User: The target is an HP0268 domain-containing protein from Helicobacter: MDIKLAREHINQKPVKIAIKKLEEMLEAKKTDIFYCDKENSHKEITNLIEYFAKKGKHAYCREVRYGLDEGDYMYEIHIM

The starting nanobody is: EVQLVESGGGLVQAGGSLRLSCVASGITSGLDLMAWYRQPPGNERDWVATILGIQKYYADSVKGRFTVSRDNAKNTLYLQMNSLEPEDTATYYCWDIDREIWGQGTLVTVSS

The two are predicted to dock like this:
């Protein structure tokens, strides 16, 4: 299962990473906050949350805005 | 086949600066998922910095002193190291997260 990471420019294709590899990188550091692209579907975000829930971790997601347009947001993911 | 080659290491006095390069060959996509690690003499490999797309993360010990960047046109990942301390002495490795490939390493020695 893959997740789309936040991108620099809207005209770029979002970078994908396997959730297992993302988990491995997060284990290398103490803070488990990262940003996912708006093109992730509800199902893709749910898959991410459920992946970490099976590992005994709580993941929650919120929209964060970076501009004035309705489409200028991304997902901030916290894993505890 | 993808290979990573680090360079730019050497001997530098405390307070000095170095820029490390990691050149990728055989890449068909950019260097979007990359990390720097370091292995101090006689110790385990420690995480230094990560690029995940546009997101950059740093170990607390290097925050504010080290900057990771990349030039996808040159297939090169950089680590700018400023205000170097003797504790930064290590062999530095780049790591391709998605392909799970290490470079050969480049030695940085910081003298007091």
């Amino acid at each position: 299962m893959d997740i789309k990471l936040a991108r620099e420019h809207i005209n770029q294709k979002p970078v994908k990473i396997a959730i297992k590899k993302l988990e491995e990188m997060l284990e290398a550091k103490k803070t488990d906050i990262f940003y996912c692209d708006k093109e992730n579907s509800h199902k893709e975000i749910t898959n991410l949350i459920e992946y970490f829930a099976k590992k005994g971790k709580h993941a929650y997601c919120r929209e964060v805005r970076y501009g004035l347009d309705e489409g200028d947001y991304m997902y901030e993911i916290h894993i505890m | 086949e993808v290979q990573l080659v680090e360079s730019g290491g050497g001997l530098v006095q405390a307070g000095g600066s170095l820029r490390l390069s990691c050149v990728a060959s055989g890449i068909t996509s950019g260097l979007d998922l990359m990390a720097w690690y370091r292995q101090p003499p006689g110790n385990e490999r420690d995480w230094v910095a990560t690029i995940l797309g546009i997101q950059k993360y740093y170990a607390d010990s290097v925050k504010g002193r080290f900057t990771v960047s990349r030039d996808n046109a040159k297939n090169t990942l950089y680590l700018q190291m400023n205000s170097l301390e003797p504790e930064d002495t290590a062999t530095y490795y780049c790591w391709d997260i998605d392909r799970e490939i290490w470079g050969q390493g480049t030695l940085v020695t910081v003298s007091s």

How does it sit?

Model: Structures and outcomes here are computational predictions, not measurements. Numbering runs sequentially along each chain, without an antibody scheme.

The binder's CDR1 loop rests on target Val15 and Ile17. CDR2 touches the target's Ala6–Glu8 loop and hydrogen-bonds to its strand backbone at Ile33 and Tyr35. CDR3 meets the target helix carrying Lys21 and Met25.

User: Is binding enhanced in the D32Q, L33F mutant?

Model: No, predicted binding is greatly diminished. Binder Asp32 and Leu33 both touch target Val15, with the leucine also reaching Ile17. The mutant has no reliable pose, so its contacts cannot explain the loss.

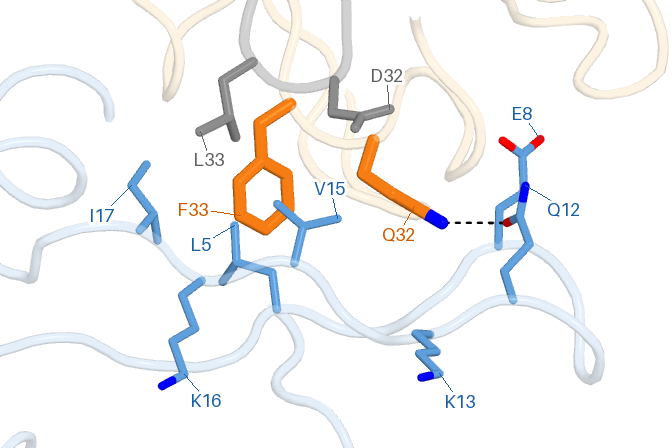
D32Q and L33F near target Val15 and Ile17, with old side chains gray, new ones orange and target residues blue. In every panel, a dashed line is a polar contact in that particular model; the text follows the consensus of the predictions, so the two can differ.

User: Do G53S and Y57L disrupt association?

Model: No, predicted association is promoted, and this becomes the working design. In CDR2, Gly53 only grazes the target, whereas Ser53 meets target Leu5 and hydrogen-bonds to the Ala6 backbone. Leu57 trades tyrosine's contacts with target Lys29 and Ile33 for packing against Met25 and Thr31. The new bond and the nonpolar fit may both help, but neither replacement is isolated.

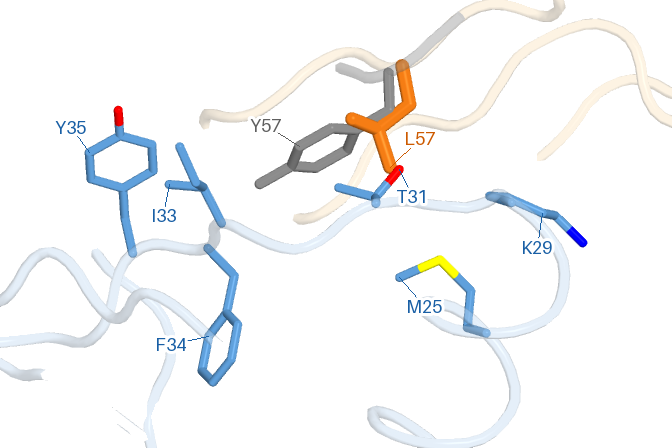
Y57L beside target Met25, Lys29 and Thr31.

User: Is S53N with Q55E beneficial, detrimental or neutral?

Model: Detrimental, as modelled. Binder Asn53 keeps the bond to target Ala6, while Glu55 bonds to the target backbone at Tyr35 instead of Ile33. Binder Leu52 loses target Leu5 and Leu22, suggesting a less snug CDR2.

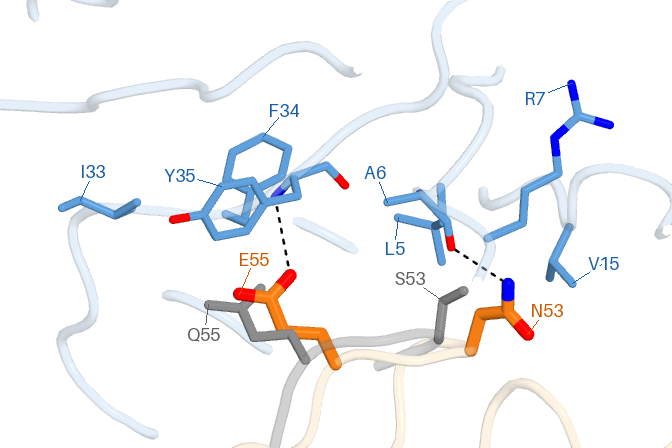
S53N and Q55E near target Ala6, Ile33 and Tyr35.

User: The D32N, L33I mutant and the working design bind about equally: true or false?

Model: False; predicted binding is far worse. The original CDR1 pair covers target Val15 and Ile17, and the mutant cannot be placed confidently. That such conservative replacements fail suggests charge or shape matters here.

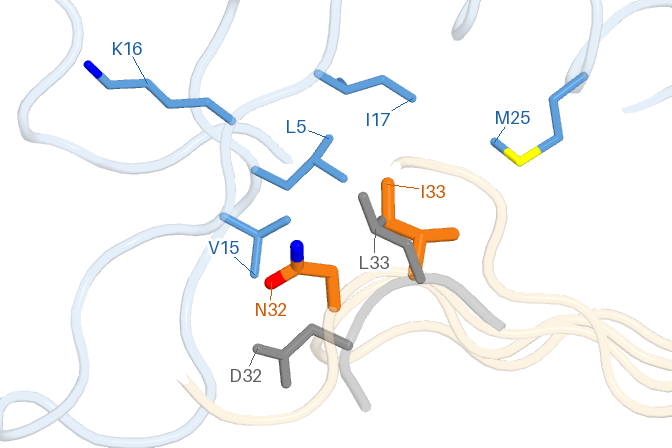
D32N and L33I beside target Val15 and Ile17.

User: Does T50N with D98H weaken or strengthen association?

Model: It weakens predicted association sharply. Binder Thr50 skims target Met25 and Lys29, and binder Asp98 makes a backbone hydrogen bond with target Lys21. The mutant's pose is uncertain, leaving the cause open.

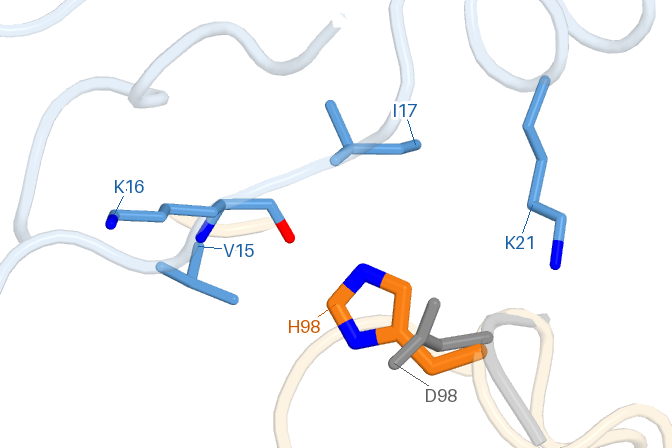
D98H, overlaid on the earlier pose, near target Lys21.

User: True or false: S53D with L57I strengthens binding.

Model: False; computed binding is much weaker, with no dependable pose. Aspartate may put an unpaired charge where binder Ser53 meets target Leu5, and isoleucine branches differently from the leucine against target Met25. Either could be responsible.

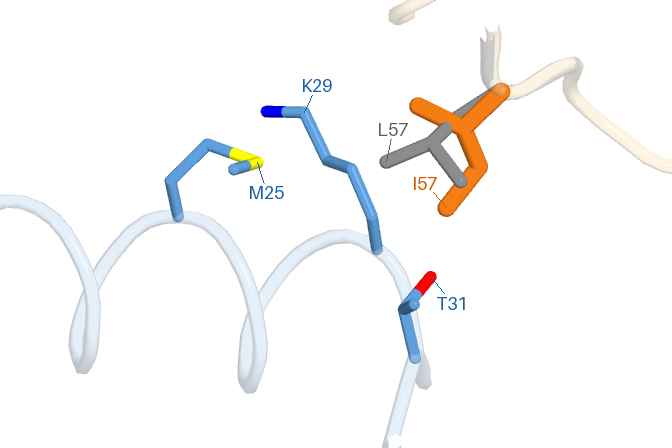
L57I, overlaid on the earlier pose, near target Met25 and Thr31.

User: Do S53N and D98Y enhance binding?

Model: No, expected binding is greatly diminished. The bonds to target Ala6 and Lys21 cannot be traced in this uncertain pose. Asparagine can keep the former in the S53N, Q55E mutant, so suspicion falls tentatively on the bulky tyrosine.

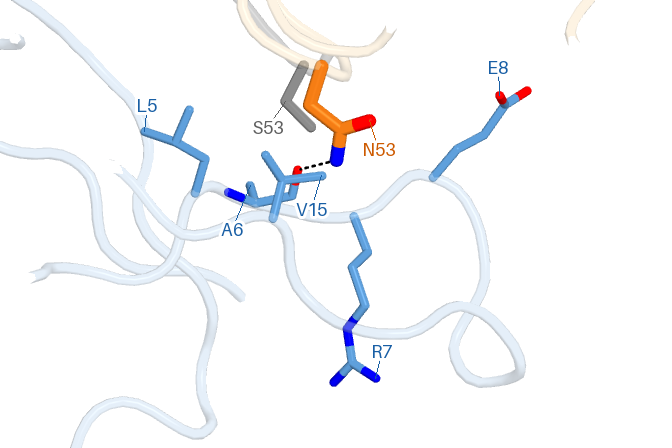
S53N beside target Leu5 and Ala6.

User: Do I54H and Q55E disrupt association?

Model: Yes, severely in the prediction. Binder Ile54 lies against target Ala6, Arg7, Glu8 and Met74, while Gln55 bonds to the target's Ile33 backbone. No clear pose emerges; a polar ring and an added charge may suit this surface poorly.

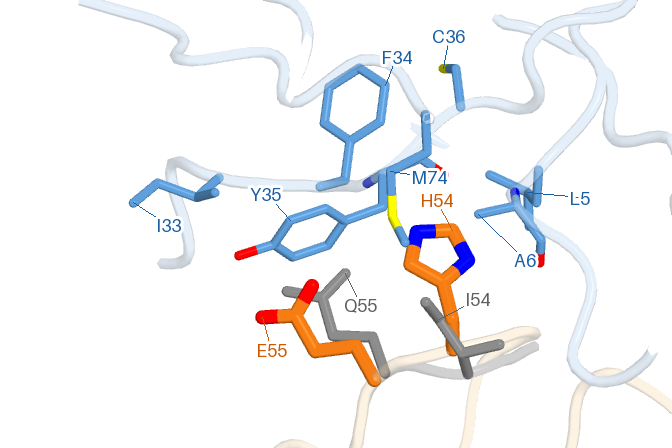
I54H and Q55E, overlaid on the earlier pose, near target Ala6, Tyr35 and Met74.

User: Which label fits L57F with D98G: beneficial, detrimental or neutral?

Model: Detrimental, by prediction. Binder Phe57 keeps target Thr31 but loses Met25, and Gly98 gives up the bond to target Lys21 without finding a steady partner. Glycine may also loosen CDR3.

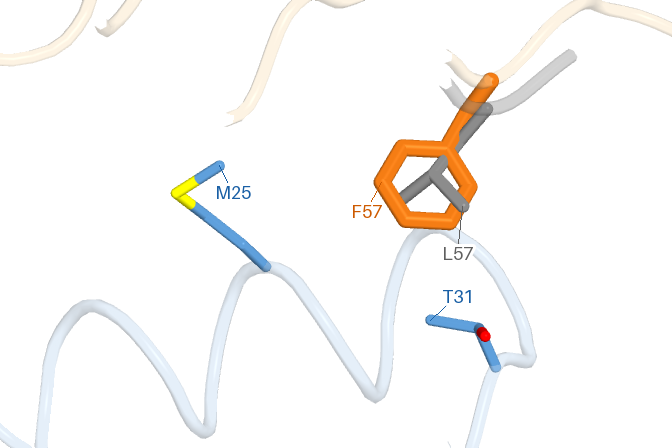
L57F beside target Met25 and Thr31.

User: The S53L, E100D mutant binds about as well as the working design: true or false?

Model: False; modelled binding is far worse, and the pose is unresolved. Leucine may crowd the serine's place beside target Ala6. Binder Glu100 forms a salt bridge with target Lys21, which the shorter aspartate might struggle to reach.

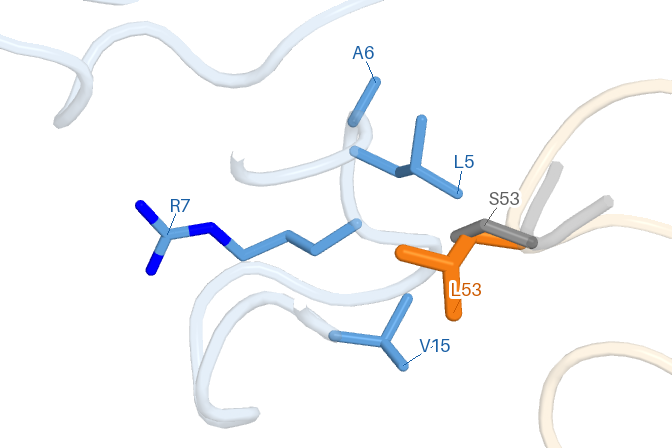
S53L, overlaid on the earlier pose, near target Leu5 and Ala6.

User: Does D98Y with E100D weaken or strengthen association?

Model: It greatly weakens computed association. Both replacements alter CDR3 partners of target Lys21, removing one negative charge and shortening the other's reach. Without a trustworthy pose, a lost hold on that lysine is only an inference.

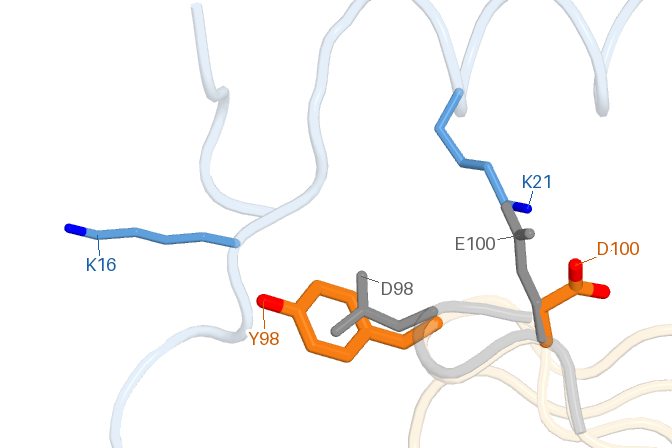
D98Y and E100D near target Lys16 and Lys21.

User: True or false: L33F with L57D strengthens binding.

Model: False; predicted binding gets weaker. Binder Leu33 touches target Val15 and Ile17, and Leu57 touches target Met25 and Thr31. The new contacts are uncertain, but extra bulk at the first site or charge at the second could disturb packing.

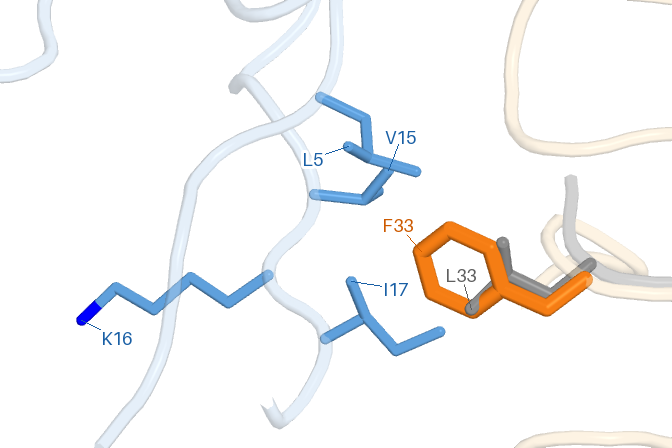
L33F beside target Val15 and Ile17.

User: Is binding enhanced by I54T with Q55A?

Model: No, modelled binding is sharply diminished, with no settled pose. Both side chains shrink, plausibly sacrificing isoleucine's packing against the target loop and Met74, and glutamine's against target Tyr35.

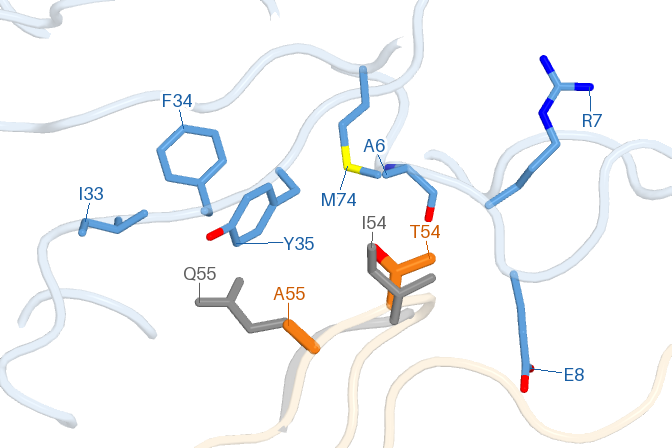
I54T and Q55A, overlaid on the earlier pose, near target Arg7, Tyr35 and Met74.

User: Do T50V and S53M disrupt association?

Model: Yes, predicted association suffers. Binder Val50, like threonine, only brushes the target. Binder Met53 spreads across target Leu5, Ala6, Arg7 and Val15 but loses serine's hydrogen bond. Wider contact alone appears insufficient.

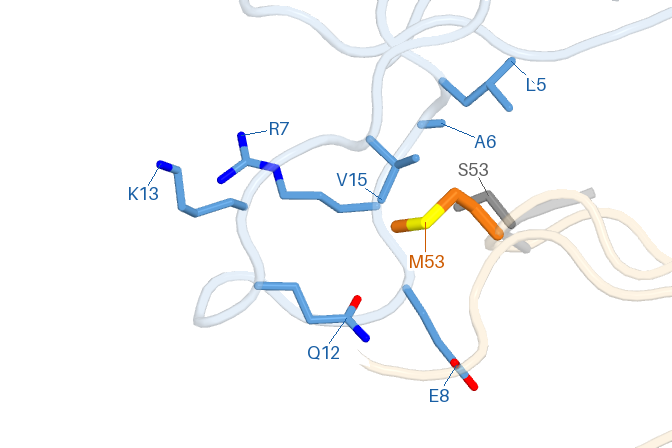
S53M among target Leu5, Ala6, Arg7 and Val15.

User: Is L57V with I97L beneficial, detrimental or neutral?

Model: Strongly beneficial in the prediction, and this becomes the working design. Binder Val57 keeps target Thr31 but releases Met25, which binder Thr50 now meets. Where binder Ile97 rests against target Lys21, Leu97 makes a backbone hydrogen bond with it. Binder framework residues Tyr37 and Trp47 switch from target Lys29 to Lys30. The reshaped aliphatic side chains may let the nanobody settle better, though their contributions cannot be separated.

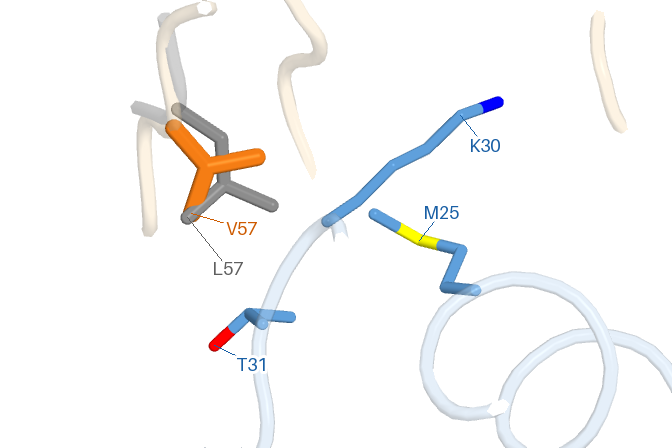
L57V near target Met25, Lys30 and Thr31.

User: The L97D, E100P mutant and this working design bind about equally: true or false?

Model: False; expected binding is far worse. Binder Asp97 keeps the backbone bond, adds a salt bridge to target Lys21 and touches Met25, but Pro100 loses glutamate's bridge, and the framework returns to target Lys29. Relocating the charge apparently does not compensate, and proline may distort CDR3.

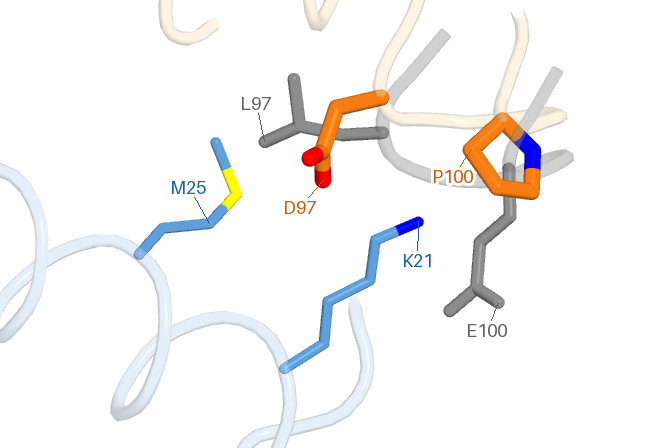
L97D and E100P near target Lys21 and Met25.

User: Which design is best overall?

Model: The one carrying G53S, Y57V and I97L, predicted to bind far better than the start, with a confidently modelled interface: EVQLVESGGGLVQAGGSLRLSCVASGITSGLDLMAWYRQPPGNERDWVATILSIQKVYADSVKGRFTVSRDNAKNTLYLQMNSLEPEDTATYYCWDLDREIWGQGTLVTVSS

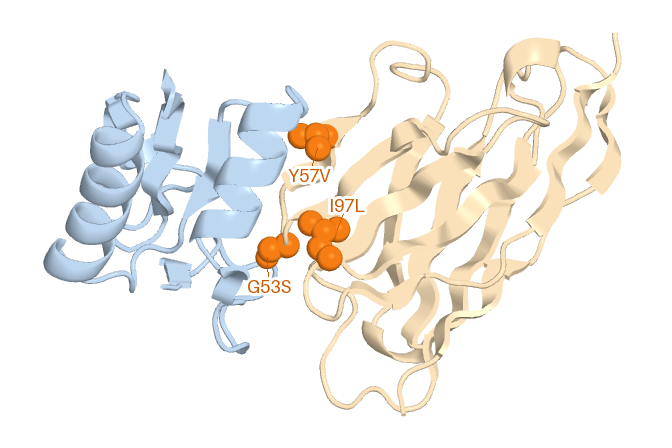
The final complex, with target pale blue, binder pale orange and side chains differing from the start as orange spheres.

User: What does this target want from a binder?

Model: The predictions favor compact packing supported by backbone hydrogen bonds. In CDR2, that means small, polar Ser53 at target Ala6, hydrophobic Ile54 against the target loop and Met74, neutral Gln55 along the target strand, and small, aliphatic Val57 at target Thr31. Binder Thr50 and Leu52 cover target Met25.

Elsewhere they favor keeping binder Asp32 and Leu33 by target Val15, binder Tyr37 and Trp47 at target Lys30, and aliphatic Leu97 with long, acidic Glu100 at target Lys21.

They disfavor binder residues larger than serine at 53, aromatic or charged ones at 57, polar ones at 54, and replacing Asp98, Glu100 or the CDR1 pair. Because every mutant pairs two replacements, each single-position preference remains an inference.